# A helical minibinder against a DUF1819 family protein

The starting design was an 89-residue, four-helix minibinder modelled against a DUF1819 family protein from Bacillota, with its second helix laid across a mostly helical surface. Every structure and every effect on binding described here was computed rather than measured.

Target: LEYRNIKPYVLQKSLTTTTLDESFYPIFLSSDLATQKLFMLTAALLHDTLFFDFVYEVVREKMILGSDELTDADLRIFFKNKQEQSEKVASFQDYTLRRLGSCYKTQLYEAGLLESNRANSTRKILKPILDIAFEHWLYDHDLGIMVKTLTGVR

Starting design: ESLEKIFKLLKDYLSENDDEDDEELIAKVIMIFFKVVQIYQDVLKSSGNKTKEEVKKEVRDEIKDYMKEDYGIDDEELVDELVDLLFEL

The two are predicted to dock like this:
């Protein structure tokens, strides 16, 4: 579990205590609004492995296949599959999963990957164009996986 | 809808209680928004058999600590409004 157990903690610590904090703040603060939101979405995906898996396995795959709609069924199927793969996810109450799904959609909408945040409507998936400085920052920090995740690239 | 309310609440609060320029203000709003959502998610994942009121109290306490520690903001009314909006998502 190379990614889940360490990276969210390491990123938070880097943002507050290390050289990565220093390199993050200048580029984050000089970035436009859309890029600042993508920075924060990246941090959220690094912190929450379940959220990362949703975007990588479902949203990215839809971008790759040219499907531009995210439905509530997509979330339900994703969570059901993860409950079968993980005892921790299987232990979540239905209420917890519903609220997490709402939060994931809200964060994706705010960051510009979803056109609508309505709970019971089909949502159009939007493919962002990454600012070059942000893309370089991601590669420089071994986060090339996030370029693929956010933009729907194989 | 609650998303837009959370952004507006934070922007209005920080613009009146912080004399940072508009660019640094917006950056703070974005960081706080994503962090408070992250706090909410973390507490939900660890809630077990806790009641909704117990979960809400834990979310409130953690957001209060975050705002105070990272921004020096010790305003319980702001925190209560944020928590109310989060539970509407």

On helix 2, binder I30, M31 and F34 gathered around target M40, while binder Q41, D42 and K45 made polar contacts near target H47 and D48. Helix 1 leaned on target E110, and the binder's C-terminal backbone hydrogen-bonded to target R99. Each trial mutated the incumbent, the best design so far, and was compared with it.

## Helix 2 and the M40 patch

Trial 1 combined F34->L with N49->K. Binder F34 lay against target M40, L41, Q107 and E110, while loop residue N49 only grazed target Q93. The mutations severely compromised predicted affinity. Leucine kept M40 but otherwise met only target A43, and lysine remained marginal. The binder shifted and its Q41 lost a hydrogen bond to target Q107, suggesting a disturbance along helix 2.

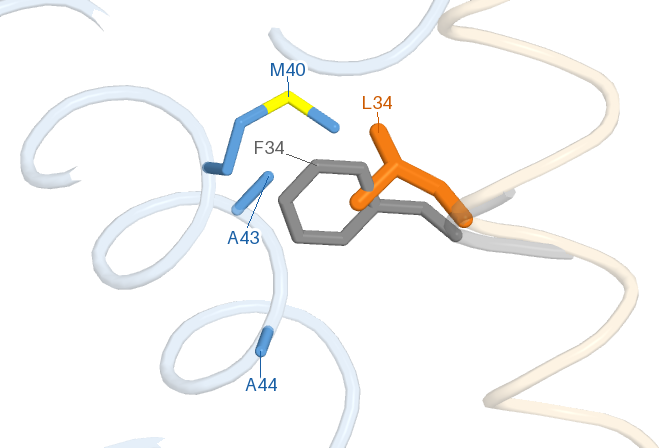
F34->L near target M40, A43 and A44, with the old binder superposed on the new pose (old side chain gray, new orange, target residues blue). Only one of the repeated predictions is pictured each time, with dashes for its possible hydrogen bonds; only those that persist from model to model count as bonds in the text.

Trial 2 paired F34->E, at the same site, with L89->W, whose backbone had bonded to target R99 and S102. The predicted effect was to weaken binding. Glutamate touched only M40, and a carboxylate plausibly suited this partly oily patch near acidic E110 poorly. Tryptophan rested against target R99, S102 and C103 but lost the S102 bond.

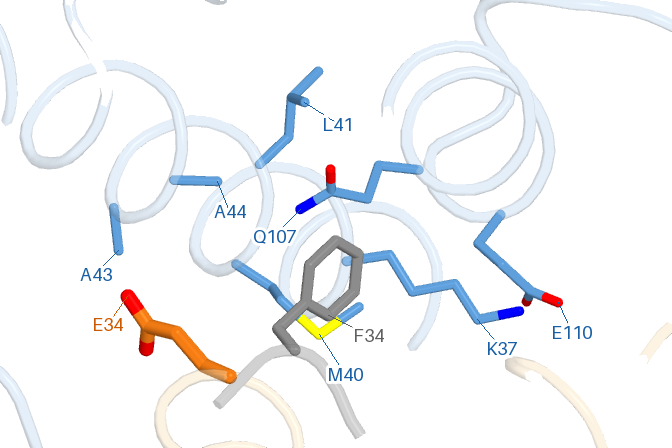
F34->E with target M40, L41, Q107 and E110.

Trial 3 joined F34->L to A27->R, replacing an alanine that sat against target F28. The modelled binder appeared to bind far less tightly. Arginine met target Y25 instead, leucine again lay on M40 and A43, and the binder moved. The recurrence with a different partner mutation cast suspicion on leucine, though neither trial isolated it.

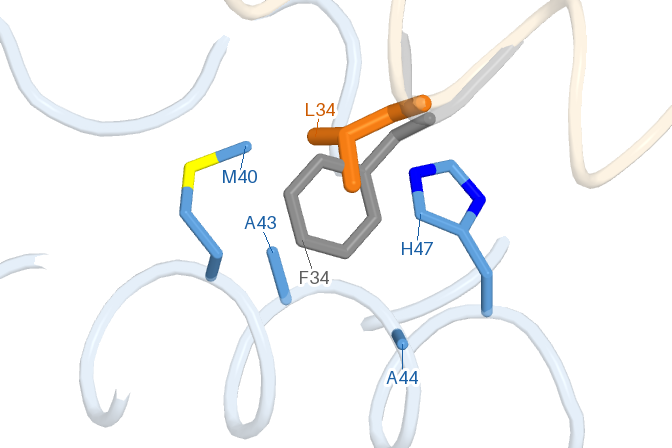
F34->L near target M40, A43, A44 and H47, with the old binder superposed on the new pose.

## The rim of the interface

Trial 4 introduced E4->Q and K35->N. Binder E4 brushed target Y109, and K35 had no lasting contact. The predicted interaction gained strength over the incumbent, and both mutations were carried forward. Glutamine stayed marginal, and asparagine only skimmed target S14, L15, T16 and M40. Nearby, binder Q38 gained packing on target A44 and a hydrogen bond to Q107, although binder Q41 and K52 lost hold of target Y104 and Y95. The benefit may have been indirect, through better seating of helix 2.

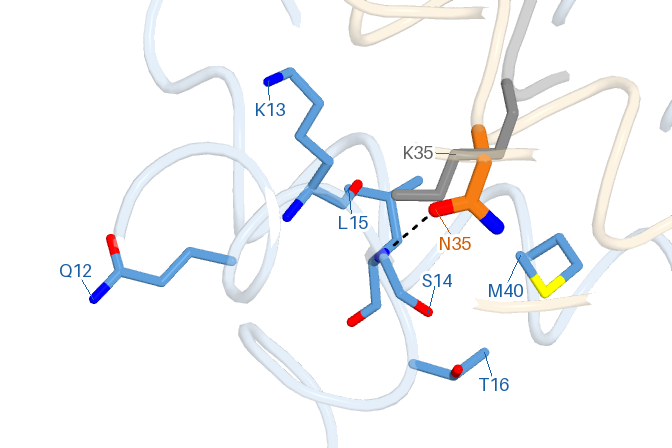
K35->N beside target S14, L15, T16 and M40.

Trial 5 made K52->E and F87->M. Both old residues lightly touched target Y95, and F87 also grazed R99. In terms of predicted binding, this was an improvement, and the variant became the incumbent. In a shifted pose, E52 packed against Y95, the M87 backbone bonded to R99, and binder Q41 recovered target Y104. Replacing a positive charge with a negative one near the arginine may have helped, but the mutations could not be credited separately.

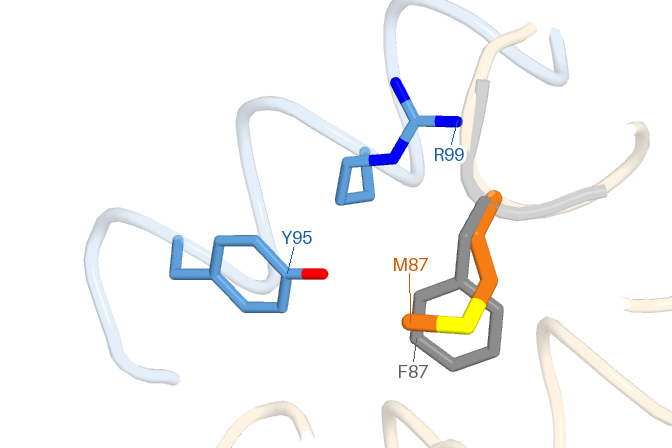
F87->M with target Y95 and R99.

Trial 6 tested I39->F and E69->D, neither in stable contact with the target. Computed affinity roughly matched the incumbent's, and the pair was not kept. The replacements also stayed out of contact, which probably explained the indifference.

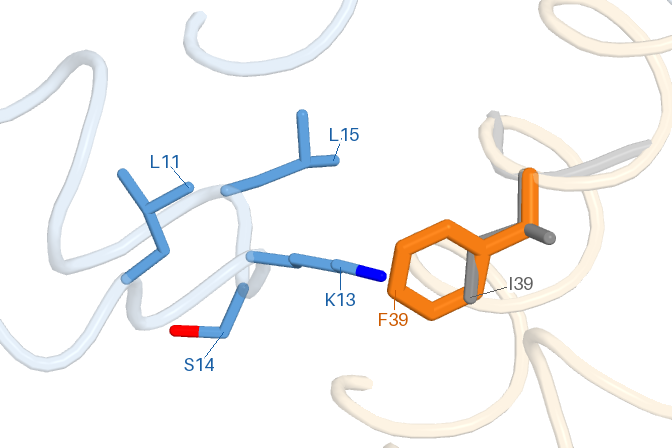
I39->F near target L11, K13, S14 and L15.

## The length of helix 2

Trial 7 combined F7->V and Q41->H. Binder F7 rested on target E110, while Q41 hydrogen-bonded to target D48 and Q107 and lay against L100, C103 and Y104. These mutations compromised predicted affinity. Valine no longer reached the target, and histidine preserved the packing but neither hydrogen bond. A rigid ring probably could not place its donors as the flexible amide had, though either loss could have mattered.

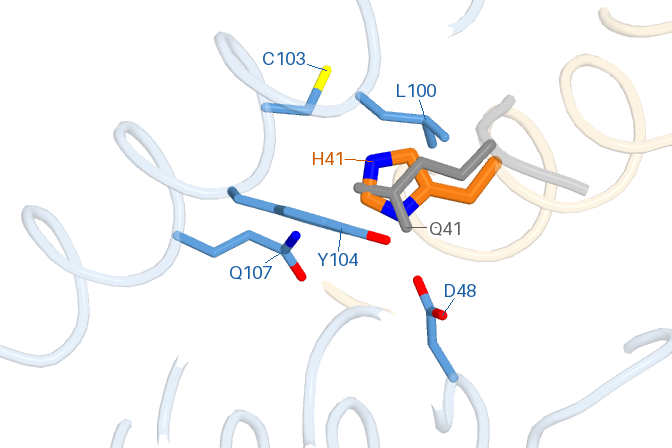
Q41->H among target D48, L100, C103, Y104 and Q107.

Trial 8 paired F34->I, in the M40 patch, with K45->Q. The lysine formed a salt bridge with target D48 and ran along F92 and L100. The modelled effect was to weaken binding greatly. Glutamine kept that packing and hydrogen-bonded to target D48 and Y104, without the charge pairing. Isoleucine behaved like leucine, meeting M40 and A43 in a displaced pose, which made it the likelier cause.

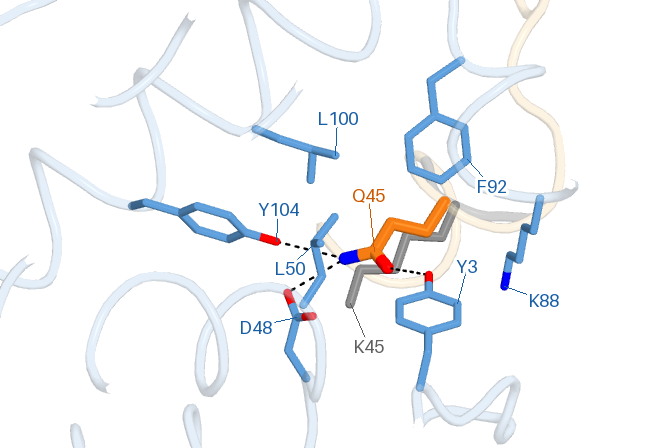
K45->Q with target D48, F92, L100 and Y104.

Trial 9 made L44->A and D65->M. Binder L44 nestled against target Y95 and R99, whereas D65 had no persistent contact. In the prediction, the binder appeared to hold less tightly. Alanine merely grazed target T96, and methionine engaged nothing. The simplest inference was that leucine's bulk was needed to cover the tyrosine ring and the arginine's hydrocarbon stem.

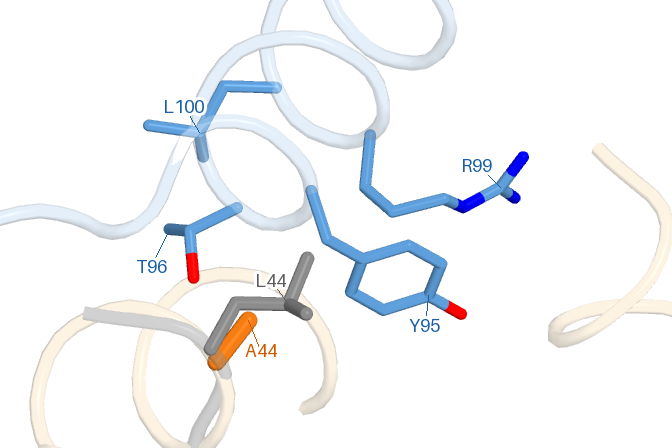
L44->A with target Y95, T96, R99 and L100.

Trial 10 introduced K45->L and E52->D, altering the partner of target D48 and the residue against target Y95. The predicted interaction lost strength against the incumbent. Leucine retained F92 and L100 and made a backbone bond to target K88, but set a nonpolar group against D48. Aspartate added a hydrogen bond to Y95 and a salt bridge to R99. These gains perhaps failed to offset the lost lysine charge and loosened packing around target F28, M40 and L41.

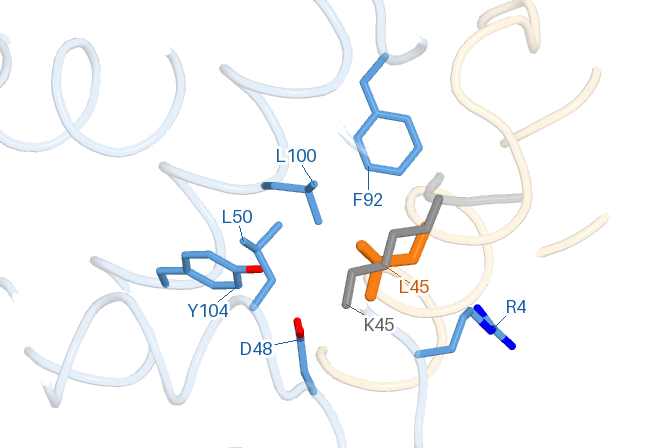
K45->L with target D48, F92, L100 and Y104.

Trial 11 joined F34->I to Q38->H. Beside the F34 site, binder Q38 packed on target A44 and H47 and bonded to Q107. For predicted binding, this was a large step backward. Isoleucine touched only target A43, while histidine kept H47 and bonded to the A43 backbone. Both had let go of Q107, which plausibly contributed to the binder's shift.

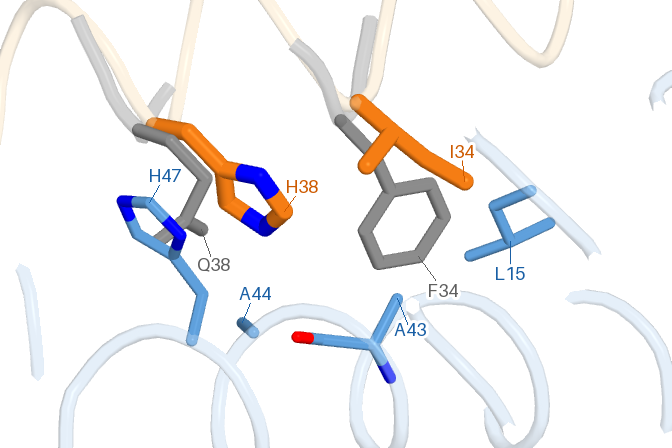
F34->I and Q38->H near target L15, A43, A44 and H47, with the old binder superposed on the new pose.

Trial 12 combined F34->V, again in the M40 patch, with L86->M, whose backbone bonded to target R99. Computed affinity was about level, and the incumbent stayed. Methionine kept the backbone bond. Valine touched only M40, so losing the ring's other contacts could not by itself explain the earlier setbacks. Unlike leucine and isoleucine, valine neither reached A43 nor came with a changed pose, and unlike glutamate it brought no charge.

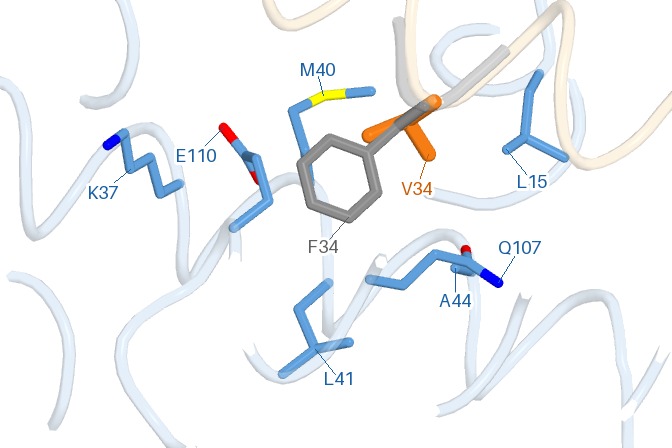
F34->V with target M40, L41, Q107 and E110.

## The start of helix 2 and the flank of helix 3

Trial 13 made A27->M and D70->W. Binder A27 touched target F28, and D70 skimmed target N5 and T16. The mutations left predicted affinity essentially intact and were not retained. Methionine spread over target F28, L29 and Q36, and tryptophan found Y9, while binder I30 lost target M40. Added surface at the edge may simply have balanced a loss nearer the center.

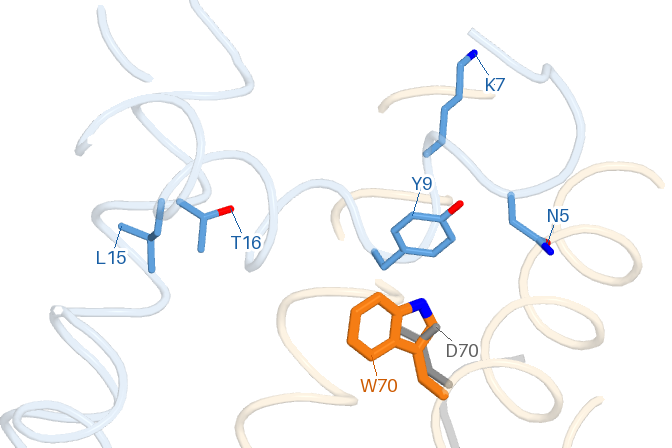
D70->W near target N5, Y9 and T16.

Trial 14 tested I26->V and E62->D. Binder I26 brushed target L33, and E62 had no regular partner. The modelled effect was to leave binding much as it was, so the incumbent remained. Neither replacement gained a contact. The pose moved, with binder N35 bonding to target L11 and Q12 as Q38 released target A44 and Q107, apparently an even exchange.

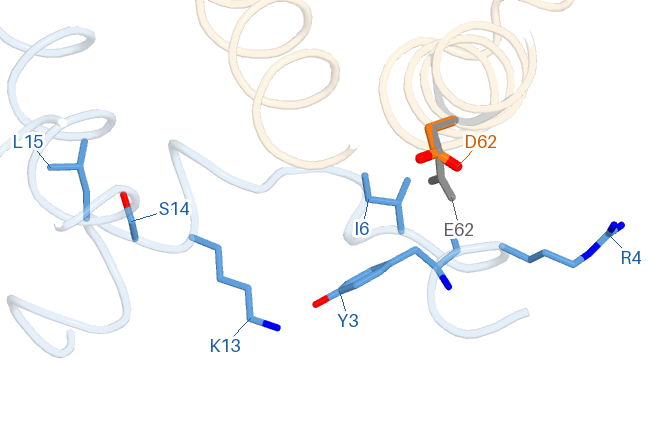
E62->D near target Y3, R4, I6 and K13.

## Around target H47 and D48

Trial 15 paired D42->N with K45->L. Binder D42 packed against and hydrogen-bonded to target H47, and K45 bridged to D48. The modelled binder appeared to bind about as tightly, and the pair was not adopted. In a new pose, asparagine bonded to the target I6 backbone and touched P8. Leucine kept F92 and L100 and bonded through its backbone to target K88, this time clear of D48. The salt bridge thus seemed dispensable in some arrangements.

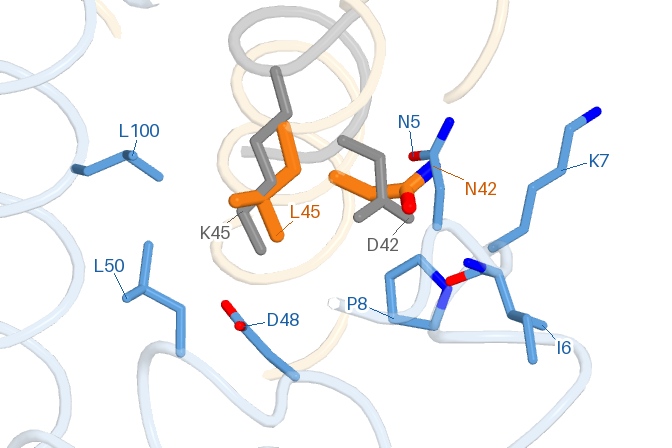
K45->L and D42->N with target I6, P8, D48 and L100.

Trial 16 combined D42->N with E52->Y, changing the residues against target H47 and Y95. The predicted interaction lost much of the incumbent's strength. Asparagine only grazed target I6 and H47, tyrosine scarcely met Y95, and helix 1 lost packing on target Y109 and E110 as the binder shifted. Since N42 had been tolerated before, the tyrosine or the combination was the likelier cause.

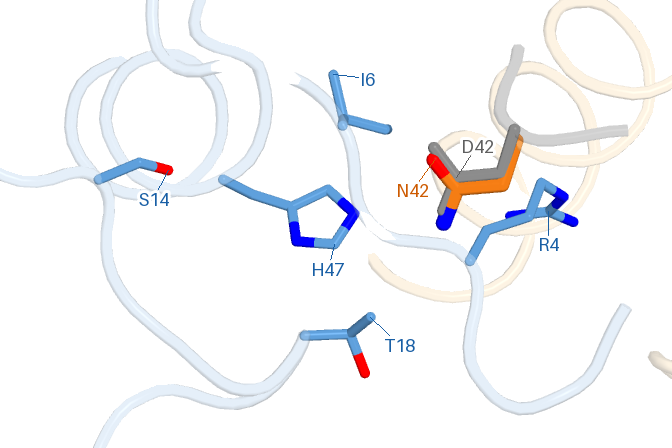
D42->N near target R4, I6 and H47.

## The assembled interface

The best design came from trial 5 and carried E4->Q, K35->N, K52->E and F87->M. It was predicted to bind far better than the start, with a confidently modelled interface.

Final design: ESLQKIFKLLKDYLSENDDEDDEELIAKVIMIFFNVVQIYQDVLKSSGNKTEEEVKKEVRDEIKDYMKEDYGIDDEELVDELVDLLMEL

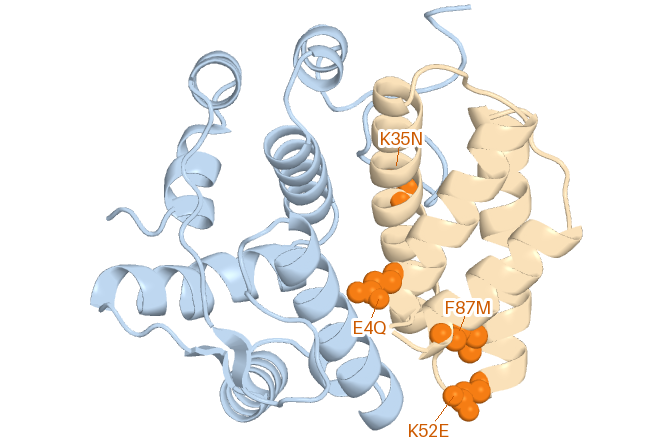
The final complex, with the target pale blue, the binder pale orange and side chains that differ from the start as orange spheres.

## What the target wants

The predictions favored a helix with nonpolar binder residues I30, M31 and F34 around target M40, followed by amides at 38 and 41 that hydrogen-bond to target Q107, with Q41 also reaching D48. They favored leucine's bulk at binder 44 against target Y95 and R99, glutamate at 52, and a C-terminal backbone positioned to bond to R99. Binder L3 and F7 held helix 1 near target E110. Binder D42 and K45 suited target H47 and D48, although they could be exchanged together without predicted loss.

At binder 34, phenylalanine was the safest choice and valine was tolerated, whereas leucine, isoleucine and glutamate appeared only in designs predicted to be weaker. The predictions also argued against histidine at 38 or 41, alanine at 44 and tyrosine at 52, and found no benefit in extra bulk at the edges. Because mutations came in pairs, each of these preferences remained an inference.